Biochemist: The target is an FxLYD domain-containing protein from Bordetella pertussis, possibly just one domain of it. Its sequence is: MTGSLSNQGAKRIGRAWVVFALYDSQGREIGRVKEQSIGPIAPGEIWQIRSTTPQPFERFSAIEIKAE

The starting binder is an antibody Fv: VH: QVQLQESGPGLVKPSETLSLTCTVSGGSVSSGNSDWGWIRQPPGKGLEWIGSIFYSGSADYNPSLKSRVTISVDTSKNQFSLKMNSMTAADTAVYYCARGRLVFYQNDEPYDPDDGIYWGQGTLVTVSS VL: QSALTQPPSVSGAPGQRVAISCTGSSAIIGPGSGVHWYQQLPRTAPKLLIYGNSHRASGVPDRFSGSQSGTSASLVITGLQPEDEADYFCQSSDSSTDAVVFGTGTKVTVL

Folding the sequences together gives this model.
Amino acid sequence: MTGSLSNQGAKRIGRAWVVFALYDSQGREIGRVKEQSIGPIAPGEIWQIRSTTPQPFERFSAIEIKAE
Amino acid sequence: QVQLQESGPGLVKPSETLSLTCTVSGGSVSSGNSDWGWIRQPPGKGLEWIGSIFYSGSADYNPSLKSRVTISVDTSKNQFSLKMNSMTAADTAVYYCARGRLVFYQNDEPYDPDDGIYWGQGTLVTVSS
Amino acid sequence: QSALTQPPSVSGAPGQRVAISCTGSSAIIGPGSGVHWYQQLPRTAPKLLIYGNSHRASGVPDRFSGSQSGTSASLVITGLQPEDEADYFCQSSDSSTDAVVFGTGTKVTVL
């Protein structure tokens, strides 16, 4: 899974989490993967996410995004 | 859709404290992917960021204003607020509240379809004796 | 310092292309930064046009586009329309202070 998480706010984010849901060819959810930022994300900063899983899947979506 | 509305006095005397409230509807100030901010614009001039807050109470402030600004959140009322001490004529401006957020992109497409209104309509605050 | 510089004004005839630059130090615009662009019609709140350098906000026509390269960002309006006459502001943050910084603003005039 690849994508970008952008801090479109004005607060410095100490840590961020993204939960990806994985789907098969029939649209069923078959797994979840959680990614956590290594360091803080400043206002306007973009975190490039490269997430890997051994589980085969057809599609993914970001279903939860949190910051502290 | 999330909507923001500023409320508070339009006239403040010099040296007094400005108190403004932003009411959030169609969403929650407790959202873990949003921050809540205040921006001002003196008449005919540019925009100045005042500060922003997470629902946790963690706030960041413009360094030039930090000594006299406090932002707070009230999750029970779904509101956040600005207090600014020691007002002067130079503080006359339109004050906006705004929502910022974390946005995820896939293939340069934003995943989150809710990218609605980020700013309130603003409220003019005049500092005059 | 901490300023984002925009031209004070640009103009174009209907149907033409105009470009607005937004230039700052490497602490304000650089790799990993996300520049926003706002349109402000007279006596109204700013409206988000572009976020994260190049993503159009909901309902924004595709004749608006944004980009970032080096220490500069650009907003381009193609097919200029009379309703595009407004003030335009960029926004970024200063990585040294984490403060949000707005550009100086550009008035677009449609001739």
């Amino acid at each position: 899974m690849t994508g970008s998480l952008s801090n479109q706010g004005a607060k410095r984010i100490g840590r961020a989490w993204v939960v990806f849901a994985l789907y098969d060819s029939q649209g069923r959810e078959i797994g979840r993967v959680k990614e956590q930022s290594i360091g803080p994300i400043a206002p306007g900063e973009i975190w490039q996410i490269r997430s890997t899983t051994p589980q085969p899947f057809e599609r993914f979506s970001a279903i939860e995004i949190k910051a502290e | 859709q999330v909507q923001l509305q500023e409320s508070g006095p339009g006239l403040v005397k010099p040296s007094e404290t400005l108190s403004l409230t932003c009411t959030v509807s169609g969403g929650s100030v407790s959202s873990g992917n949003s921050d809540w901010g205040w921006i001002r614009q003196p008449p005919g001039k540019g925009l100045e960021w005042i500060g922003s807050i997470f629902y946790s109470g963690s706030a960041d402030y413009n360094p030039s204003l930090k000594s006299r600004v406090t932002i707070s959140v009230d999750t029970s009322k779904n509101q956040f607020s600005l207090k600014m001490n020691s007002m002067t004529a130079a503080d006359t401006a339109v004050y906006y509240c705004a929502r910022g957020r974390l946005v995820f992109y896939q293939n340069d497409e934003p995943y989150d379809p809710d990218d609605g209104i980020y700013w309130g309509q603003g409220t003019l605050v005049t500092v005059s004796s | 310092q901490s300023a984002l510089t925009q031209p004070p004004s640009v103009s174009g005839a209907p149907g033409q292309r105009v470009a607005i630059s937004c230039t700052g130090s490497s602490a304000i615009i650089g790799p990993g930064s996300g520049v926003h662009w706002y349109q402000q019609l007279p006596r109204t709140a700013p409206k988000l046009l572009i976020y994260g350098n190049s993503h159009r906000a909901s309902g924004v026509p595709d004749r608006f586009s944004g980009s970032q390269s080096g220490t500069s960002a650009s907003l381009v309006i193609t097919g200029l329309q009379p309703e595009d006459e407004a003030d335009y502001f960029c926004q970024s943050s200063d990585s040294s202070t984490d403060a949000v910084v707005f550009g100086t603003g550009t008035k677009v005039t449609v001739l």

Where is the site?

Structural biologist: It lies mainly on strands, plus the loop from Q8 to K11 and another loop residue, P43. Unprefixed residues are the target's; H: and L: mark the binder's heavy and light chains, each numbered sequentially. All structures and binding outcomes here are computed, not measured. Each variant is compared with the baseline, the best design so far.

Biochemist: L:G34 in CDR-L1 makes a backbone hydrogen bond with G44. How does G to S at position L:34 affect affinity?

Structural biologist: No discernible effect is predicted. Serine also bonds to the G44 backbone and rests against that residue, probably replacing like with like. The baseline stays.

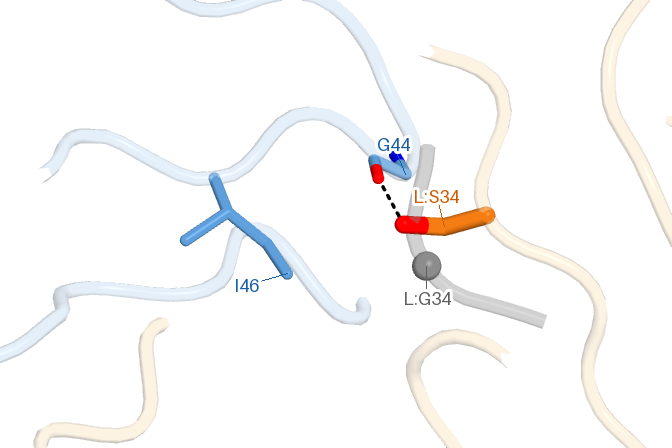
G to S at position L:34 near G44 and I46, with the old side chain gray, the new one orange and target residues blue. Only one of the repeated predictions is pictured each time, with dashes for its possible hydrogen bonds; the description keeps to bonds found in a majority of the models.

Biochemist: L:D98 in CDR-L3 touches P43 and forms a salt bridge with R12. True or false: D to T at position L:98 weakens binding.

Structural biologist: False; predicted binding is roughly equal, so aspartate stays. Neutral threonine only grazes R12, suggesting that the salt bridge contributes little.

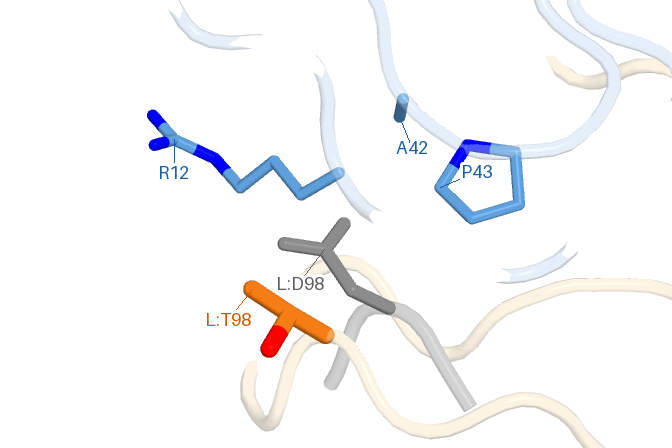
D to T at position L:98, with R12, A42 and P43.

Biochemist: L:G32 in CDR-L1 has a backbone hydrogen bond with I46. What does G to S at position L:32 do to the bound state?

Structural biologist: The modelled stability is essentially unaltered, and the baseline stands. Serine loses that bond and just brushes E45, so the bond looks dispensable.

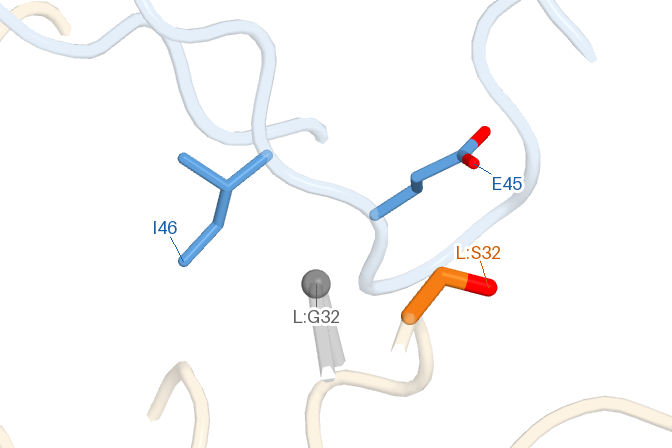
G to S at position L:32, with E45 and I46.

Biochemist: H:D60 in CDR-H2 forms a salt bridge with K11 and bonds to the R12 backbone. With D to P at position H:60, is binding tightened or loosened?

Structural biologist: Seemingly neither, in the prediction. Proline makes no lasting contact, but new ones elsewhere, including H:N33 with the I65 backbone, may compensate. Aspartate stays.

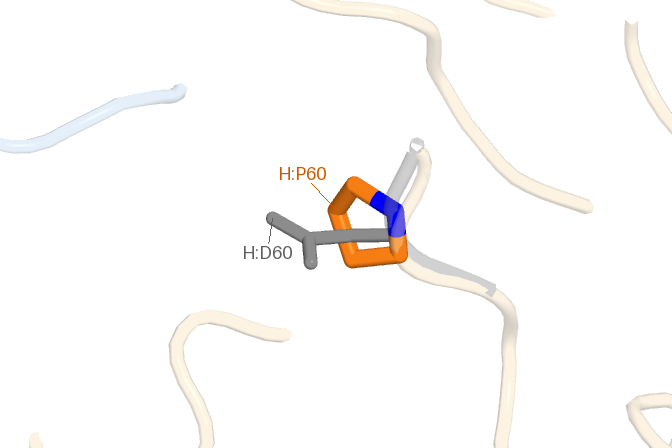
D to P at position H:60, with the old binder laid onto the new pose and no target residue close enough to draw.

Biochemist: H:S52, also in CDR-H2, lies against A10 and K11. Evaluate S to Y at position H:52.

Structural biologist: Predicted affinity increases, and this becomes the baseline. Tyrosine keeps both contacts and adds a hydrogen bond to the A10 backbone. Its ring probably covers the alanine and the lysine's hydrocarbon stem better than serine can.

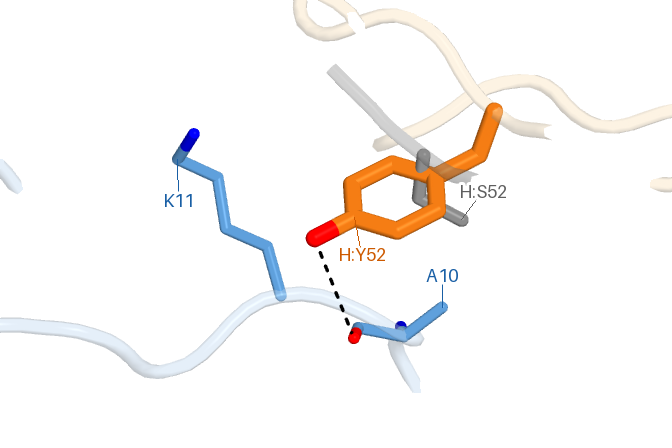
S to Y at position H:52, with A10 and K11.

Biochemist: L:G34 now only skims P43, G44 and E45. True or false: G to N at position L:34 makes binding less tight.

Structural biologist: True, as modelled, so glycine stays. Asparagine presses against all three and bonds to the P43 backbone, while L:S93 loses P43. Since serine was tolerated, the larger amide may crowd this spot.

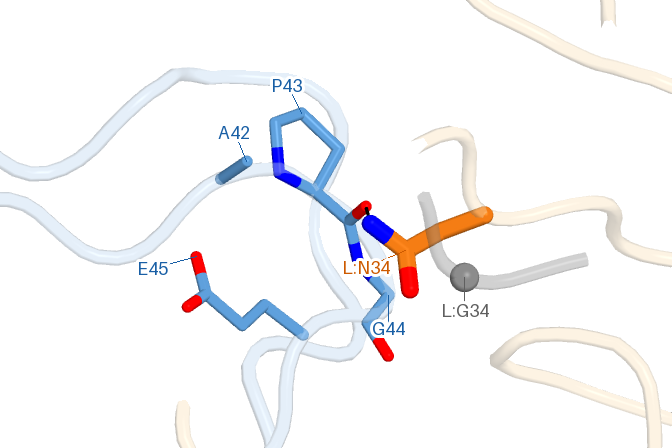
G to N at position L:34, with A42, P43, G44 and E45.

Biochemist: L:G52 in CDR-L2 has glancing contact with G44 and I46. How would you characterise the impact of G to N at position L:52?

Structural biologist: The bound state is predicted to be destabilised, and the substitution is dropped. Asparagine bonds to S6 and meets G44 and I46, but neighbouring L:Y51 loses S6 and I46. That may be a poor exchange for aromatic packing.

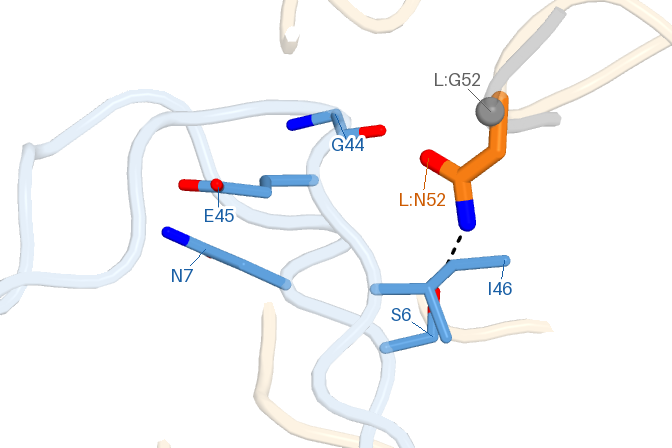
G to N at position L:52, with S6, N7, G44, E45 and I46.

Biochemist: H:D35 in CDR-H1 sits against G9 and A10 and bonds to the backbone of A10 and K11. Does D to L at position H:35 tighten or loosen binding?

Structural biologist: It loosens it, by the look of the model, so aspartate stays. Leucine merely leans on K11. A hydrocarbon side chain cannot accept hydrogen bonds from the loop's backbone, which likely explains the loss.

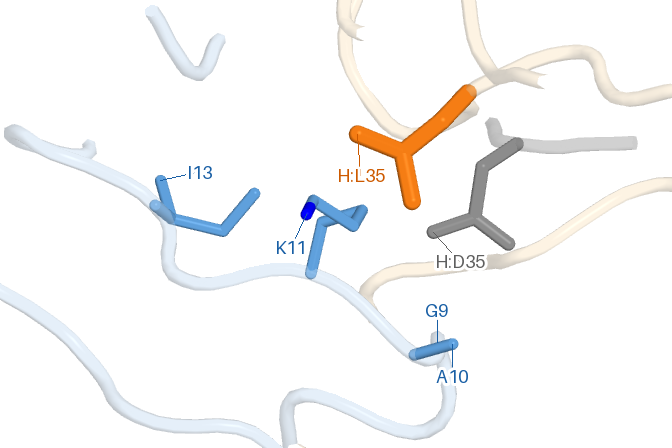
D to L at position H:35, with G9, A10, K11 and I13.

Biochemist: H:G100 in CDR-H3 lightly touches Q8 and G9. What is the effect of G to T at position H:100 on affinity?

Structural biologist: Predicted affinity falls sharply, and glycine stays. Threonine meets G9 and hydrogen bonds appear elsewhere, but H:D35 loses G9 and A10, including its bond to the latter. A side chain here seems to shift the target loop away from that aspartate.

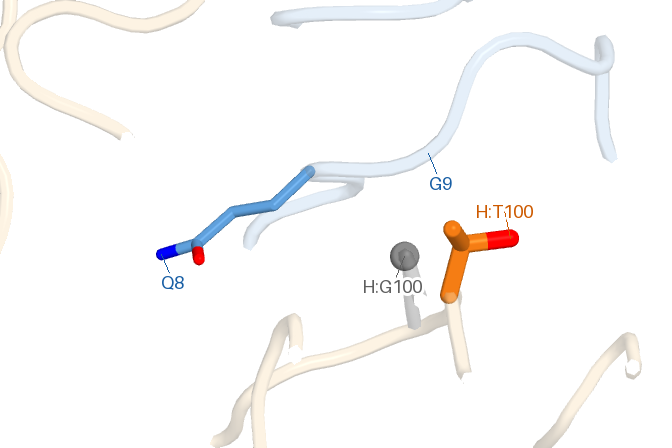
G to T at position H:100, with Q8 and G9.

Biochemist: H:Y105 in CDR-H3 pairs backbones with S4, lies against S6 and bonds to Q8. True or false: Y to V at position H:105 weakens binding.

Structural biologist: True, according to the prediction, so tyrosine stays. Valine retains only the backbone pairing, presumably lacking the reach for S6 and the hydroxyl for Q8.

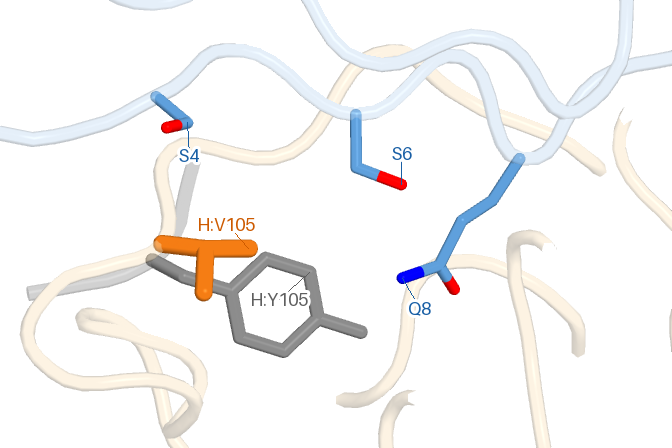
Y to V at position H:105, with S4, S6 and Q8.

Biochemist: H:Y111, further along CDR-H3, rests on S61. How does Y to E at position H:111 affect the bound state?

Structural biologist: It is stabilised in the model, and this variant becomes the baseline. Glutamate keeps S61 and bonds to the A62 backbone, while H:Q106 and H:Y55 gain bonds to the backbone of F60 and A67. A flexible hydrogen-bond acceptor may suit this strand better than a ring.

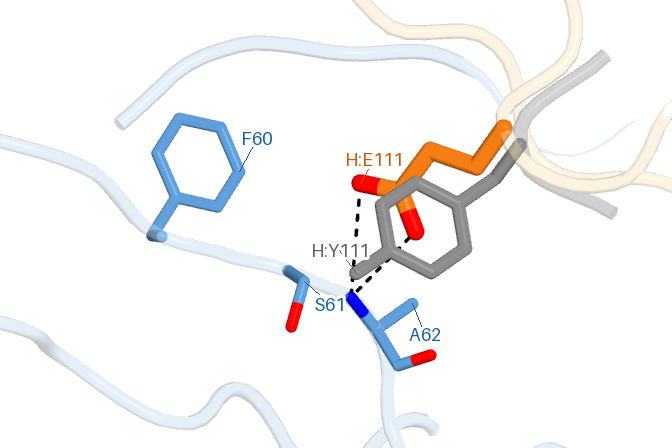
Y to E at position H:111, with F60, S61 and A62.

Biochemist: H:F104 in CDR-H3 nestles among G3, S4, L5, F20, I49, F60 and A62. With F to Y at position H:104, is binding tighter or looser?

Structural biologist: Much looser, the prediction says, so phenylalanine stays. Tyrosine bonds to the T2 backbone but loses L5 and F60. Accommodating the hydroxyl probably shifts the ring within this largely hydrophobic pocket.

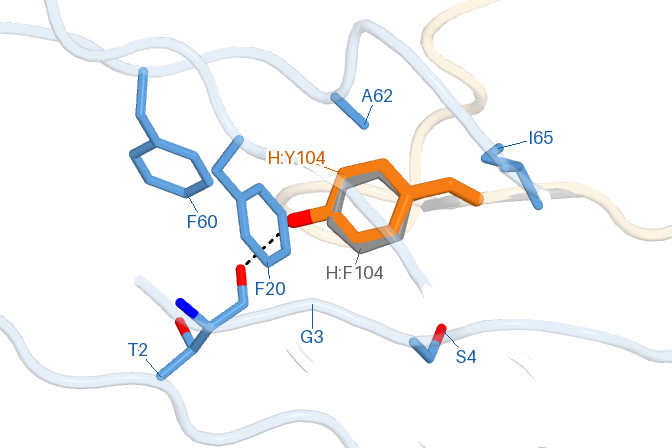
F to Y at position H:104, with T2, G3, S4, F20, F60, A62 and I65.

Biochemist: Starting from that same phenylalanine and its pocket, evaluate F to T at position H:104.

Structural biologist: Computed affinity drops steeply, and the baseline holds. Threonine touches L5, A62 and I65 but misses F20, I49 and F60, likely leaving the pocket underfilled.

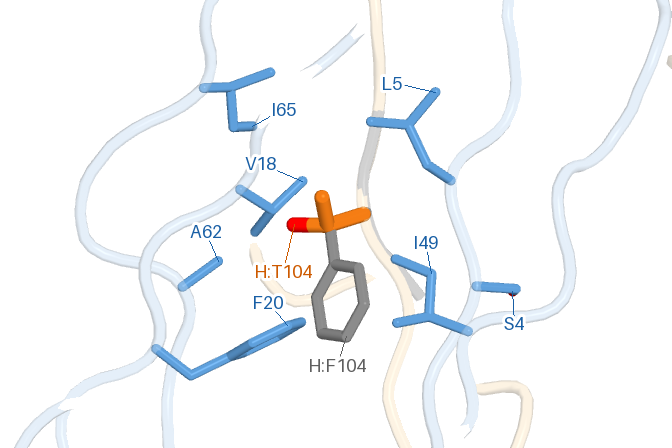
F to T at position H:104, with S4, L5, V18, F20, I49, A62 and I65.

Biochemist: Back to H:G100, still skimming Q8 and G9. True or false: G to P at position H:100 makes binding less tight.

Structural biologist: True, as predicted, so glycine stays. Like threonine, proline meets G9, and H:D35 loses both G9 and its bond to A10. Both variants suggest that there is little room for a side chain.

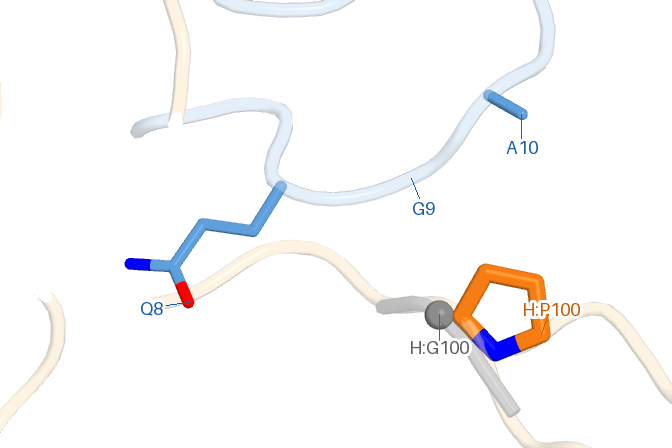
G to P at position H:100, with Q8, G9 and A10.

Biochemist: The framework residue L:Y51 lies against Q8. What is the impact of Y to T at position L:51 on the bound state?

Structural biologist: It is predicted to be about unaltered, and tyrosine stays. Threonine also reaches Q8, so the ring seems unnecessary in this baseline, where it no longer packs against S6 and I46.

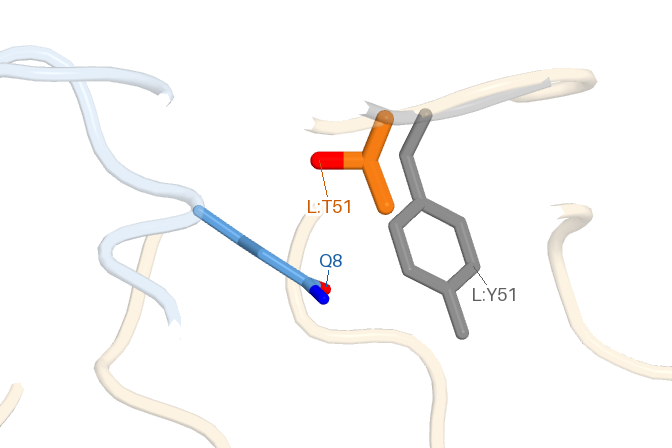
Y to T at position L:51, with Q8.

Biochemist: H:G116 in CDR-H3 just grazes Q8. Does G to R at position H:116 tighten or loosen binding?

Structural biologist: It loosens it greatly in the model, so glycine stays. Arginine finds no stable partner on the target, and H:N33 loses its bond to I65. The contacts hardly explain so large a loss; perhaps the loop's shape depends on glycine.

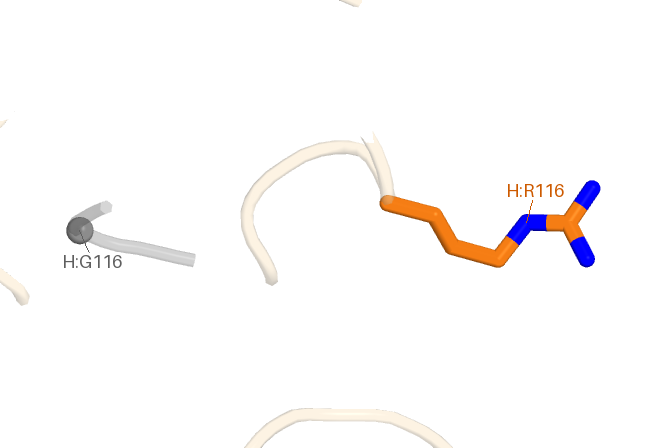
G to R at position H:116, with the old binder laid onto the new pose and no target residue near enough to draw.

Biochemist: Next door, H:I117 sits against Q8. Evaluate I to Y at position H:117.

Structural biologist: Predicted affinity increases, giving a new baseline. Tyrosine rests on G9, which H:D35 gives up while retaining its hydrogen bonds. H:V103 gains a bond to S6, and L:H36 one to the G9 backbone. A flat ring may fit well over glycine's exposed backbone.

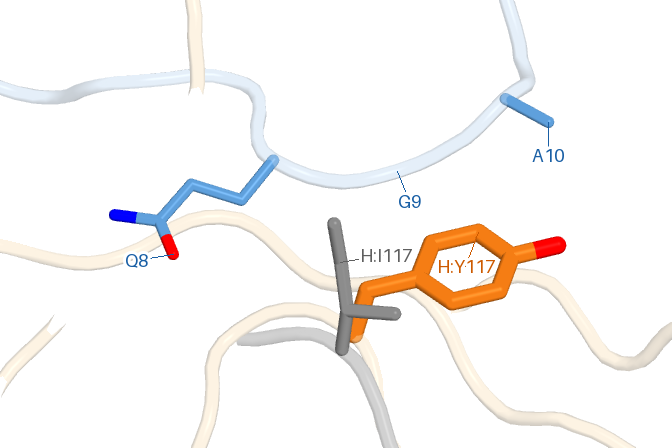
I to Y at position H:117, with Q8, G9 and A10.

Biochemist: H:F104 still contacts G3, S4, L5, F20, I49, F60 and A62. True or false: F to W at position H:104 weakens binding.

Structural biologist: True, and the predicted loss is large, so phenylalanine stays. Tryptophan keeps most contacts and adds T2 but loses F60, while H:V103 loses a bond to S6. Every replacement tried here loses F60, suggesting that the pocket selects for shape as well as hydrophobicity.

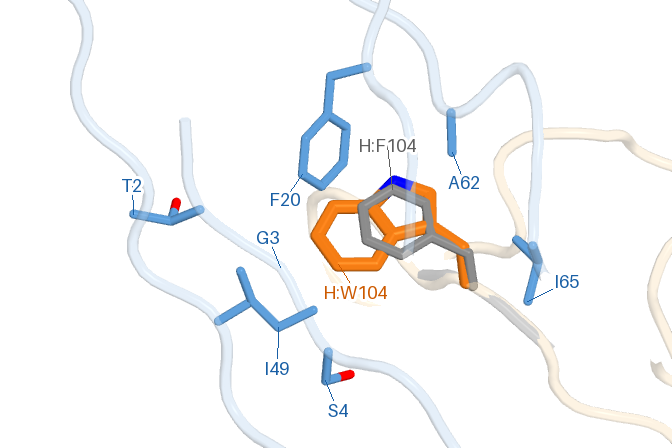
F to W at position H:104, with T2, G3, S4, F20, I49, A62 and I65.

Biochemist: Which design is best overall?

Structural biologist: The one combining S to Y at position H:52, Y to E at position H:111 and I to Y at position H:117. It is predicted to bind far better than the start, with a confidently modelled interface. Its sequence is: VH: QVQLQESGPGLVKPSETLSLTCTVSGGSVSSGNSDWGWIRQPPGKGLEWIGYIFYSGSADYNPSLKSRVTISVDTSKNQFSLKMNSMTAADTAVYYCARGRLVFYQNDEPEDPDDGYYWGQGTLVTVSS VL: QSALTQPPSVSGAPGQRVAISCTGSSAIIGPGSGVHWYQQLPRTAPKLLIYGNSHRASGVPDRFSGSQSGTSASLVITGLQPEDEADYFCQSSDSSTDAVVFGTGTKVTVL

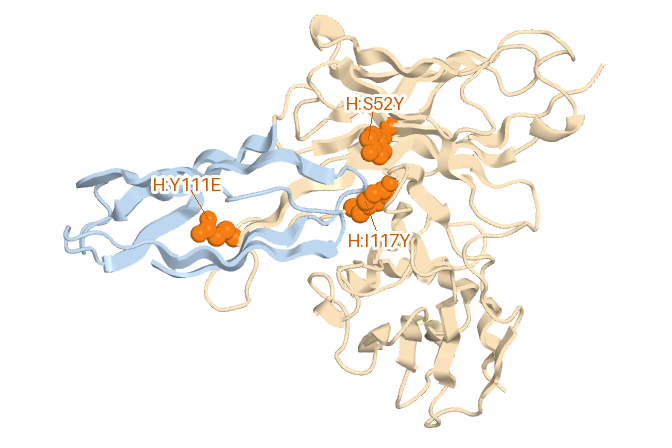
The final complex, with the target pale blue, the binder pale orange and side chains that differ from the start as orange spheres.

Biochemist: What does this target want from a binder?

Structural biologist: The predictions favour a CDR-H3 that pairs its backbone with S4, S6 and Q8, placing phenylalanine at H:104 in the pocket lined by L5, F20, I49 and F60. They favour tyrosine at H:105 to reach Q8, and glutamate at H:111 for the A62 backbone.

Around the target loop, they favour aspartate at H:35 bonding to A10 and K11, with tyrosines at H:52 and H:117. The H:52 tyrosine keeps its packing in the final model but not its hydrogen bond, so its ring may matter more. The salt bridges from H:D60 and L:D98 appear dispensable.

They argue against resizing the H:104 side chain or adding a hydroxyl to it, putting a hydrophobic residue at H:35, replacing the glycines at H:100 and H:116, and placing asparagine at L:34 or L:52, even where doing so creates new contacts.